Substitutions in an antibody Fv modelled against a ferredoxin subunit

The target is the ferredoxin subunit of a non-heme iron oxygenase from Gammaproteobacteria.

Target sequence: MTSKTPGKKPAEPLGEFTRFCPLADVPAGTRKALKMGDSWVLVINANDRLFAVAGLCSHQAKPLLNGRVRNCRITCPVHGARFDLATGEALDLPATKPIATYDLRVVDGWIEVCL

Starting Fv, numbered sequentially along each chain: VH: QVQLQESGPGLVAPSQSLSITCTVSGFSLDDYVVNWVRQPPGKGLEWLGMIWSEGDTYYNSALKSRLSISKDNSKSQVFLKMNSLHTDDTARYYCARQEFRALRYWGQGTTVTVSS VL: DIVLTQSPASLSASVGETVTITCRASGNAGDAVAWYQQKQGKSPQLLVYYASNLSDGVPSRFSGSGSGTQYSLKINSLQPDDFGSYYCQHADYVSTFGGGTKLEIK

Modelled complex:
Amino acid sequence: MTSKTPGKKPAEPLGEFTRFCPLADVPAGTRKALKMGDSWVLVINANDRLFAVAGLCSHQAKPLLNGRVRNCRITCPVHGARFDLATGEALDLPATKPIATYDLRVVDGWIEVCL
Amino acid sequence: QVQLQESGPGLVAPSQSLSITCTVSGFSLDDYVVNWVRQPPGKGLEWLGMIWSEGDTYYNSALKSRLSISKDNSKSQVFLKMNSLHTDDTARYYCARQEFRALRYWGQGTTVTVSS
Amino acid sequence: DIVLTQSPASLSASVGETVTITCRASGNAGDAVAWYQQKQGKSPQLLVYYASNLSDGVPSRFSGSGSGTQYSLKINSLQPDDFGSYYCQHADYVSTFGGGTKLEIK
Repeated sequence: MTSKTPGKKPAEPLGEFTRFCPLADVPAGTRKALKMGDSWVLVINANDRLFAVAGLCSHQAKPLLNGRVRNCRITCPVHGARFDLATGEALDLPATKPIATYDLRVVDGWIEVCL
Repeated sequence: QVQLQESGPGLVAPSQSLSITCTVSGFSLDDYVVNWVRQPPGKGLEWLGMIWSEGDTYYNSALKSRLSISKDNSKSQVFLKMNSLHTDDTARYYCARQEFRALRYWGQGTTVTVSS
Repeated sequence: DIVLTQSPASLSASVGETVTITCRASGNAGDAVAWYQQKQGKSPQLLVYYASNLSDGVPSRFSGSGSGTQYSLKINSLQPDDFGSYYCQHADYVSTFGGGTKLEIK
């Protein structure tokens, strides 16, 4: 009964799913960032599981795109803060606030994200 | 060129342990998830477990107490161990590389017979 | 753990017919459903991944569809080479296969 996907919100999503990119663009071990509305969204394929997170670090809003991904965590390349990809939780200083995580699905060959 | 090849003991007695090696080439185990699947003669496919690129393992819930999956990235090998064998464990054993939550590349499989 | 109920268990059809095989999941599979063909004595071959994406080299007469708990594989204009067994799979932290469908061409 409980969700097996870490970082899934307990409440139903309030927004709509919007196409992000073709699934084939994000094979295992890769990532893609796109601006969706006013938000940068980073989709990461780690261990053949897809995550959608804020594209900017919660510490001073620096891009996460080139951050190292290891153990389903991303390291901000500017300040070295790490974030859990499933929950968005900040794991070490200087970041103290989580990054947003977004619901994600694959429909008709497209990755879709709900902001 | 992606290849996977299984190597196992062929014949094993009941109550003993099974060890199978999957040797891979054309890709790095640091980057991909590898699964183990078996198929008893004349029957369907049964998923056994997988090992993530980063080393985490997940197992078929019914078999978990008897299974162990490990790997050695430097040797390009993934290992399956199954304890306490019964004749029902007779099957063809496959390793397969996962891609987009599906098994795109399969080994040819190795047959293991559990018999006195 | 999600259980997949695949139907029918066996199917006979003529060359040129269209057939559909179904796979029902006991819970939402999130479109992480794959379909495989296995010819006798051979390893399975991937046909469809993520419910509807055709694997490279698979003829376009194969198609996958579905969402949530209901998934289907459709084979248009059956060819003699399509004889064999077909399996659905859901991949998550624990993966499962459907029981299989044996397709015989008449």

All structures and effects on binding are computed, not measured, and reflect how a structure prediction model scores the interface.

The first candidate carries VH Arg101Gly, in CDR-H3, and is far inferior to the starting template by the score. VH Arg101 hydrogen-bonds through its backbone to target Asp48, although its positive charge lies near target Arg49. With glycine, no reliable binding arrangement emerges. Removing the side chain may leave the loop too flexible to present its backbone.

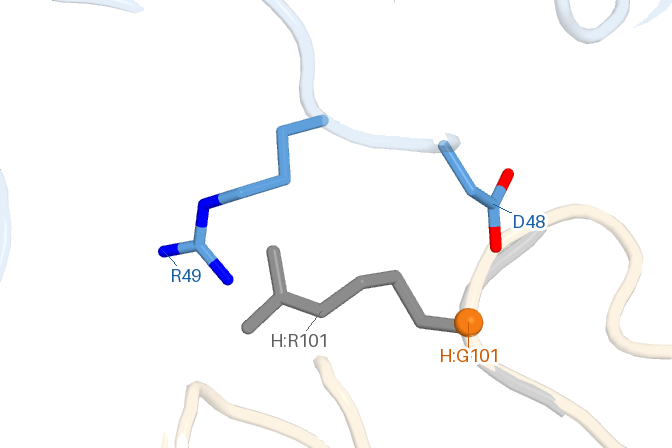
VH Arg101Gly laid onto the template's pose near target Asp48 and Arg49, with the old side chain gray, the new one orange and target residues blue. Only one of the repeated predictions is pictured each time, with dashes for its possible hydrogen bonds; the description keeps to bonds found in a majority of the models.

With VH Arg101Ile, computed binding also falls steeply, and the model cannot place the Fv with confidence. Bulk alone is evidently not enough. Isoleucine branches close to the main chain and may disturb the loop shape that reaches target Asp48.

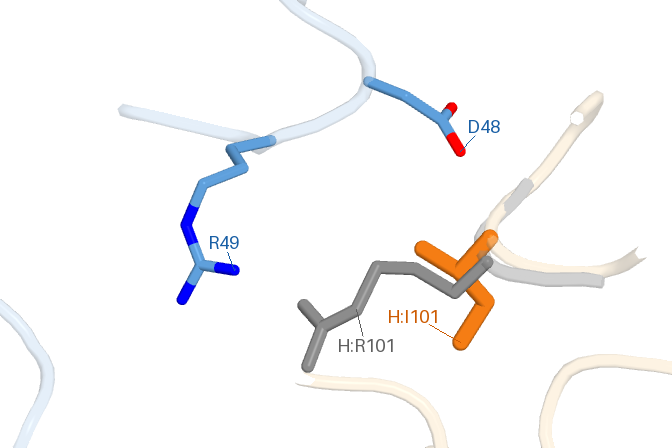
VH Arg101Ile overlaid on the template's pose, with target Asp48 and Arg49.

VH Ser53Ile, in CDR-H2, is superior by the score and becomes the template. Serine hydrogen-bonds to target Asn47 through both backbone and side chain, whereas isoleucine keeps only the backbone bond. The hydroxyl therefore appears dispensable, though the contacts do not explain the gain.

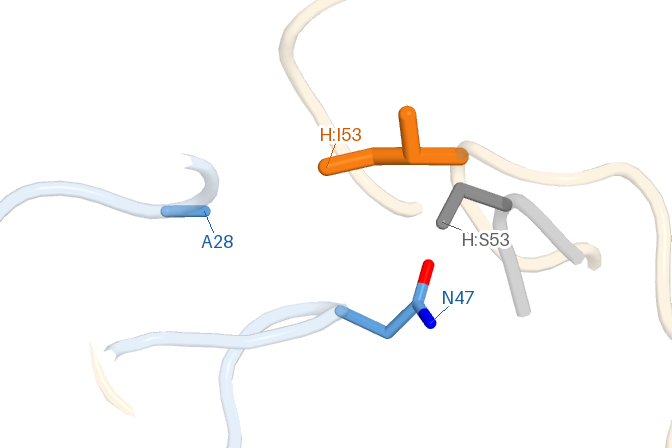
VH Ser53Ile beside target Ala28 and Asn47.

Combining VH Asp31Ala/Trp52Ser/Glu54His sends computed binding sharply down and leaves no dependable pose. In the template, VH Asp31 in CDR-H1 only grazes target Ala28. In CDR-H2, VH Trp52 rests against target Asn47, Arg49 and Cys72, while VH Glu54 hydrogen-bonds to target Asn47 and the backbone of Asn71 and packs against Arg70. Disrupting this polar network is a plausible cause, but the three substitutions cannot be judged separately.

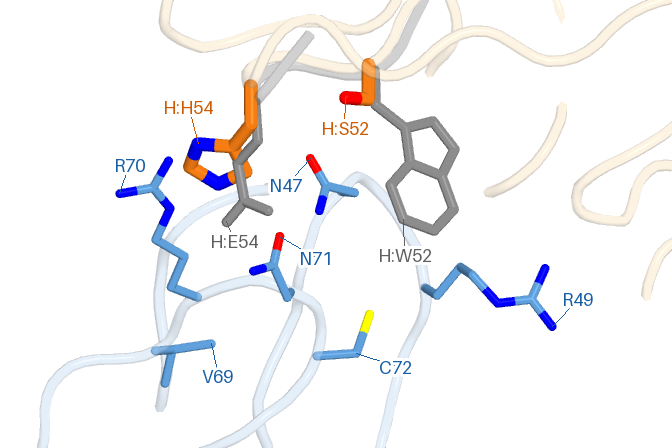
VH Trp52Ser and Glu54His laid onto the template's pose, with target Asn47, Arg49, Arg70, Asn71 and Cys72.

The VH Arg101Leu candidate is inferior by the score, though less severely than the glycine and isoleucine versions. Leucine preserves the backbone bond to target Asp48, and VL Tyr50 gains a contact with target Leu50. Like arginine, leucine is unbranched at its first side-chain carbon, which may suit the loop. All three replacements remove the like charge near target Arg49, yet none helps, so arginine stays.

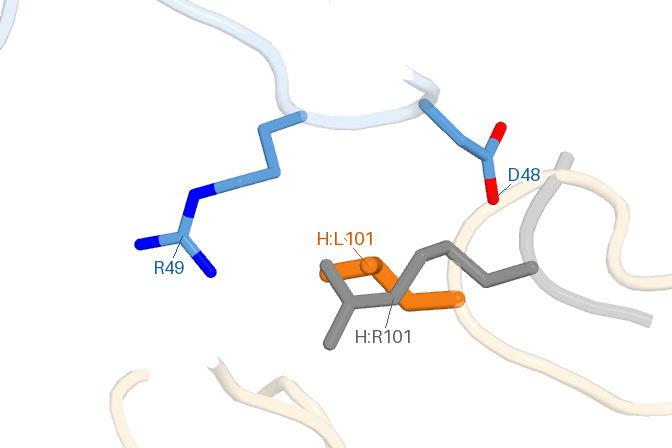
VH Arg101Leu next to target Asp48 and Arg49.

Computed binding goes up with VH Phe100Tyr, in CDR-H3, and this candidate is the new template. Both rings pack against target Leu23, and both residues bond to target Asp48 through the backbone. The pose shifts, however: the ring loses its contact with target Pro27, and VH Gln98 no longer packs against Asp48. The added hydroxyl has no evident bonding partner, so the advantage may lie in the altered seating of the Fv.

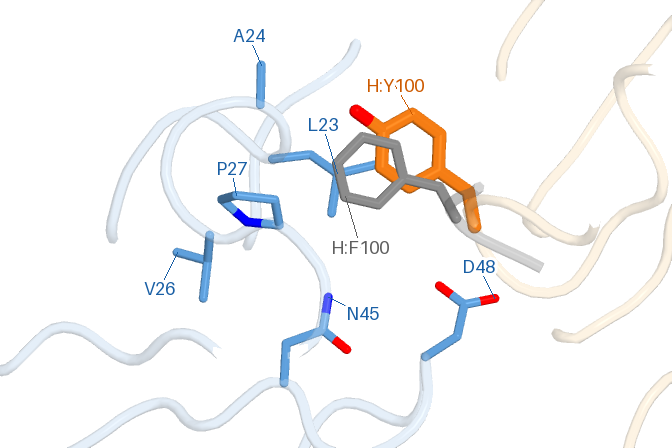
VH Phe100Tyr among target Leu23, Ala24, Pro27 and Asp48.

Enlarging that ring with VH Tyr100Trp gives a candidate inferior by the score. Tryptophan retains the packing on target Leu23 and the backbone bond to Asp48, so no lost contact accounts for the decline. The larger indole may simply fit less well. Tyrosine is kept.

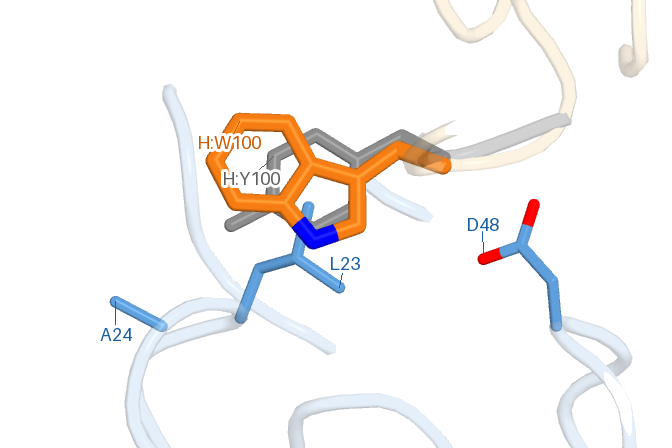
VH Tyr100Trp with target Leu23, Ala24 and Asp48.

VL Tyr93Asn, in CDR-L3, leaves computed binding essentially unchanged. Tyrosine packs against target Arg49, whereas asparagine hydrogen-bonds to it, and VH Trp52 loses its own contact with that arginine. A polar interaction seems able to stand in for aromatic packing here, but the template remains as it is.

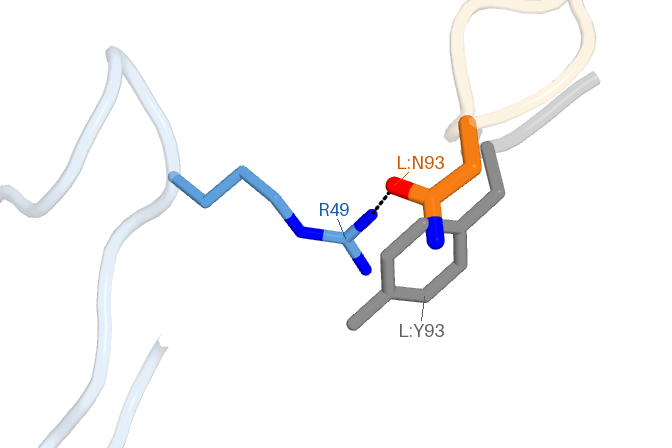
VL Tyr93Asn facing target Arg49.

The candidate VH Asp56Met/Tyr100Trp/Arg101Asn is markedly inferior by the score, and its placement on the target is uncertain. In the template, VH Asp56 in CDR-H2 just brushes target Asn71, VH Tyr100 lies against target Leu23, and the backbones of VH Tyr100 and Arg101 both bond to target Asp48. The tryptophan is already unfavorable alone, as are the other replacements of VH Arg101, so CDR-H3 is the likely source of trouble. The methionine's effect is unknown.

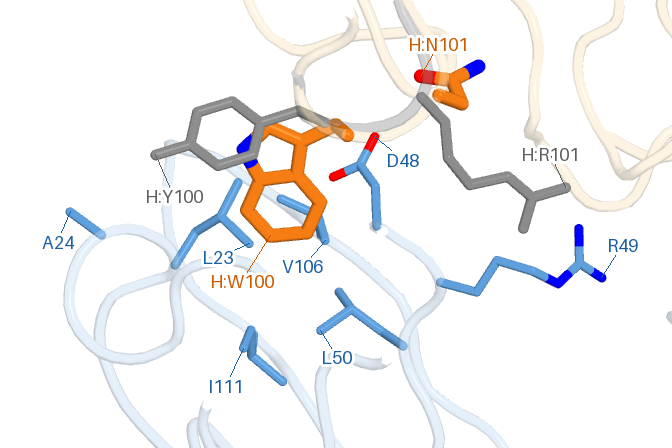
VH Tyr100Trp and Arg101Asn overlaid on the template's pose, with target Leu23, Asp48, Arg49 and Leu50.

VL Gly27Thr, in CDR-L1, is level with the template by the score. Neither residue makes a lasting contact with the target, which probably explains the indifference. The substitution is not carried forward.

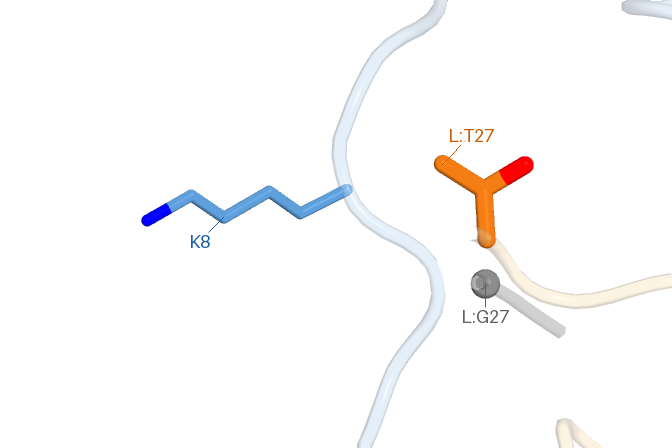
VL Gly27Thr shown with target Lys8.

With VL Ser52Thr, in CDR-L2, computed binding holds about steady. Serine and threonine both merely skim target Val106, so the extra methyl group appears to find nothing useful to pack against. The template keeps serine.

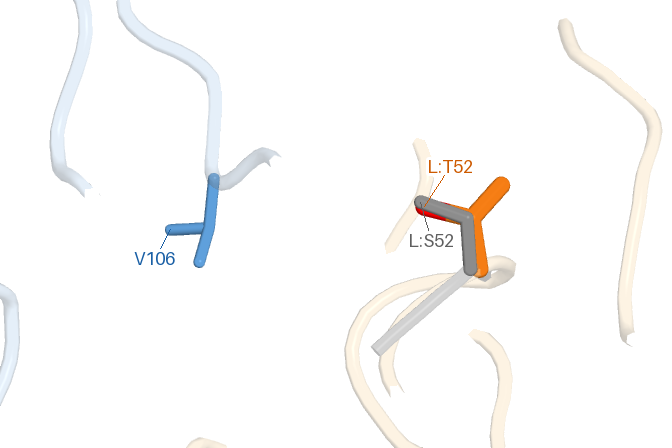
VL Ser52Thr near target Val106.

VH Gln98Leu, in CDR-H3, takes computed binding a long way down. Glutamine hydrogen-bonds to target Asp48, and with leucine the model finds no convincing complex. Leucine is similar in size but has no side-chain donor, so it would probably leave the target carboxylate short of a partner.

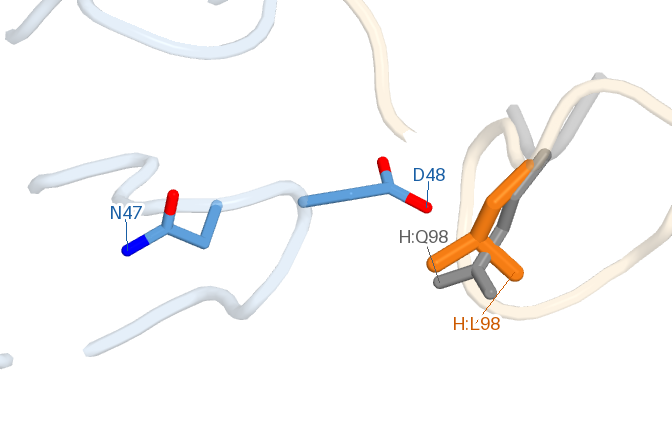
VH Gln98Leu laid onto the template's pose beside target Asn47 and Asp48.

The candidate combining VH Trp52Asn/Glu99Gln with VL Tyr93Asp is superior by the score and takes over as the template. VL Asp93 forms a salt bridge with target Arg49, where tyrosine only packed. VH Asn52 still touches target Asn47 but gives up the tryptophan's contacts with Arg49 and Cys72, and VH Val33 loses contact with Asn47. In CDR-H3, VH Gln99 is as peripheral to target Asp48 as the glutamate was.

The new charge pair is an attractive explanation, and removing a negative charge near target Asp48 could also help, but no candidate isolates any of these substitutions. The result does show that a large aromatic residue at VH 52 is not required in this setting.

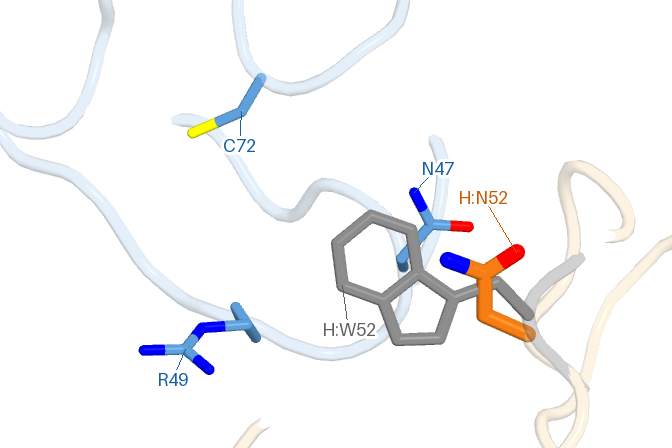
VH Trp52Asn with target Asn47, Arg49 and Cys72.

VL Asn53Tyr, in CDR-L2, proves far inferior by the score. The asparagine packs against target Val106 and hydrogen-bonds to the backbone of Val106, Asp108 and Gly109, where a strand runs into a loop. The tyrosine candidate has no trustworthy pose. A compact amide can both donate and accept bonds close to a main chain, an arrangement that a bulky ring probably cannot reproduce.

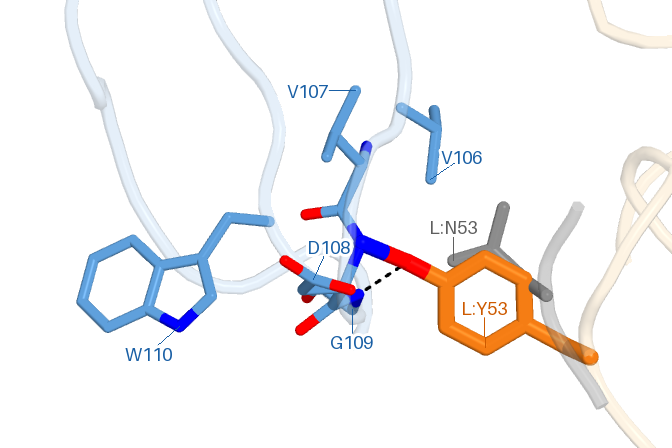
VL Asn53Tyr alongside target Val106, Asp108 and Gly109.

Reversing a charge in CDR-L3 with VL Asp92Lys brings computed binding down. Aspartate forms a salt bridge with target Arg49, while lysine makes no stable contact with the target. The lost attraction is the likely cause, perhaps compounded by repulsion, and aspartate is retained.

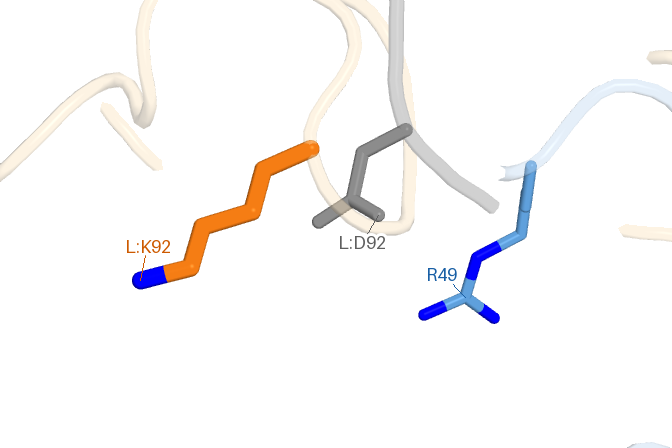
VL Asp92Lys near target Arg49.

For VL Tyr50Ala, in CDR-L2, the drop in computed binding is large, and the Fv no longer settles into a credible position. The tyrosine ring lies against target Leu23 and Val106. Alanine is presumably too short to cover these hydrophobic side chains.

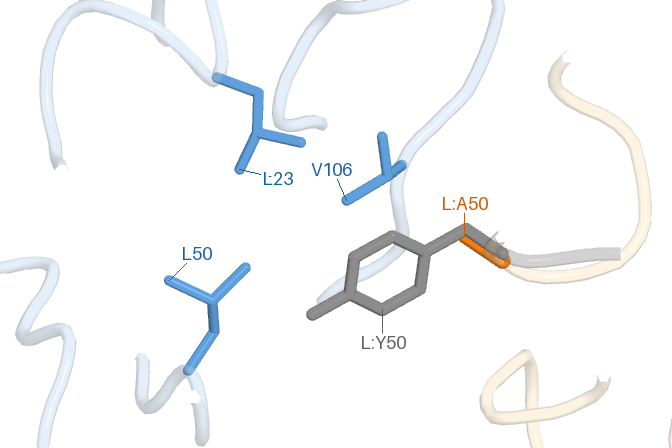
VL Tyr50Ala with target Leu23, Leu50 and Val106.

The best design overall carries VH Trp52Asn/Ser53Ile/Glu99Gln/Phe100Tyr and VL Tyr93Asp. It is far superior to the starting Fv by the score, and its interface is predicted with confidence.

Final Fv: VH: QVQLQESGPGLVAPSQSLSITCTVSGFSLDDYVVNWVRQPPGKGLEWLGMINIEGDTYYNSALKSRLSISKDNSKSQVFLKMNSLHTDDTARYYCARQQYRALRYWGQGTTVTVSS VL: DIVLTQSPASLSASVGETVTITCRASGNAGDAVAWYQQKQGKSPQLLVYYASNLSDGVPSRFSGSGSGTQYSLKINSLQPDDFGSYYCQHADDVSTFGGGTKLEIK

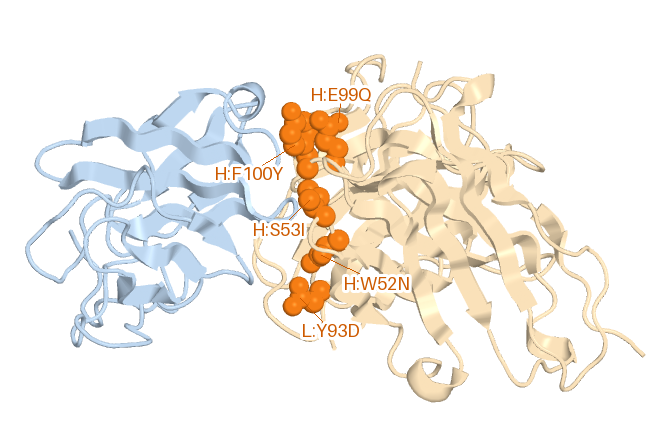
The whole final complex, with the target pale blue, the Fv pale orange and side chains that differ from the start as orange spheres.

Against this target, the predictions favor a binder that satisfies the polar stretch from Asn47 to Arg49. Target Asp48 takes a hydrogen bond from the amide of VH Gln98 and backbone bonds from VH Tyr100 and Arg101, with arginine preferred over every alternative tried. Target Asn47 is held by VH Asn52, Ile53 and Glu54, and in the final model the isoleucine packs against it as well as bonding through the backbone. The target's arginines pair with acidic side chains: Arg49 with VL Asp92 and Asp93, and Arg70 with VH Glu54 and Asp56, although only VL Asp92 has been tested alone.

On the hydrophobic side, the predictions favor tyrosines at VH 100 and VL 50 to cover target Leu23, the latter also reaching Val106. The target backbone at Val106, Asp108 and Gly109 suits the small amide of VL Asn53, and VL Asp31 also bonds to the Val106 backbone. VL 27 and VL 52 offer little with the threonines tried. The changes to avoid are leucine at VH 98, tryptophan at VH 100, glycine or aliphatic residues at VH 101, loss of the ring at VL 50, a bulky ring at VL 53, and a positive charge at VL 92.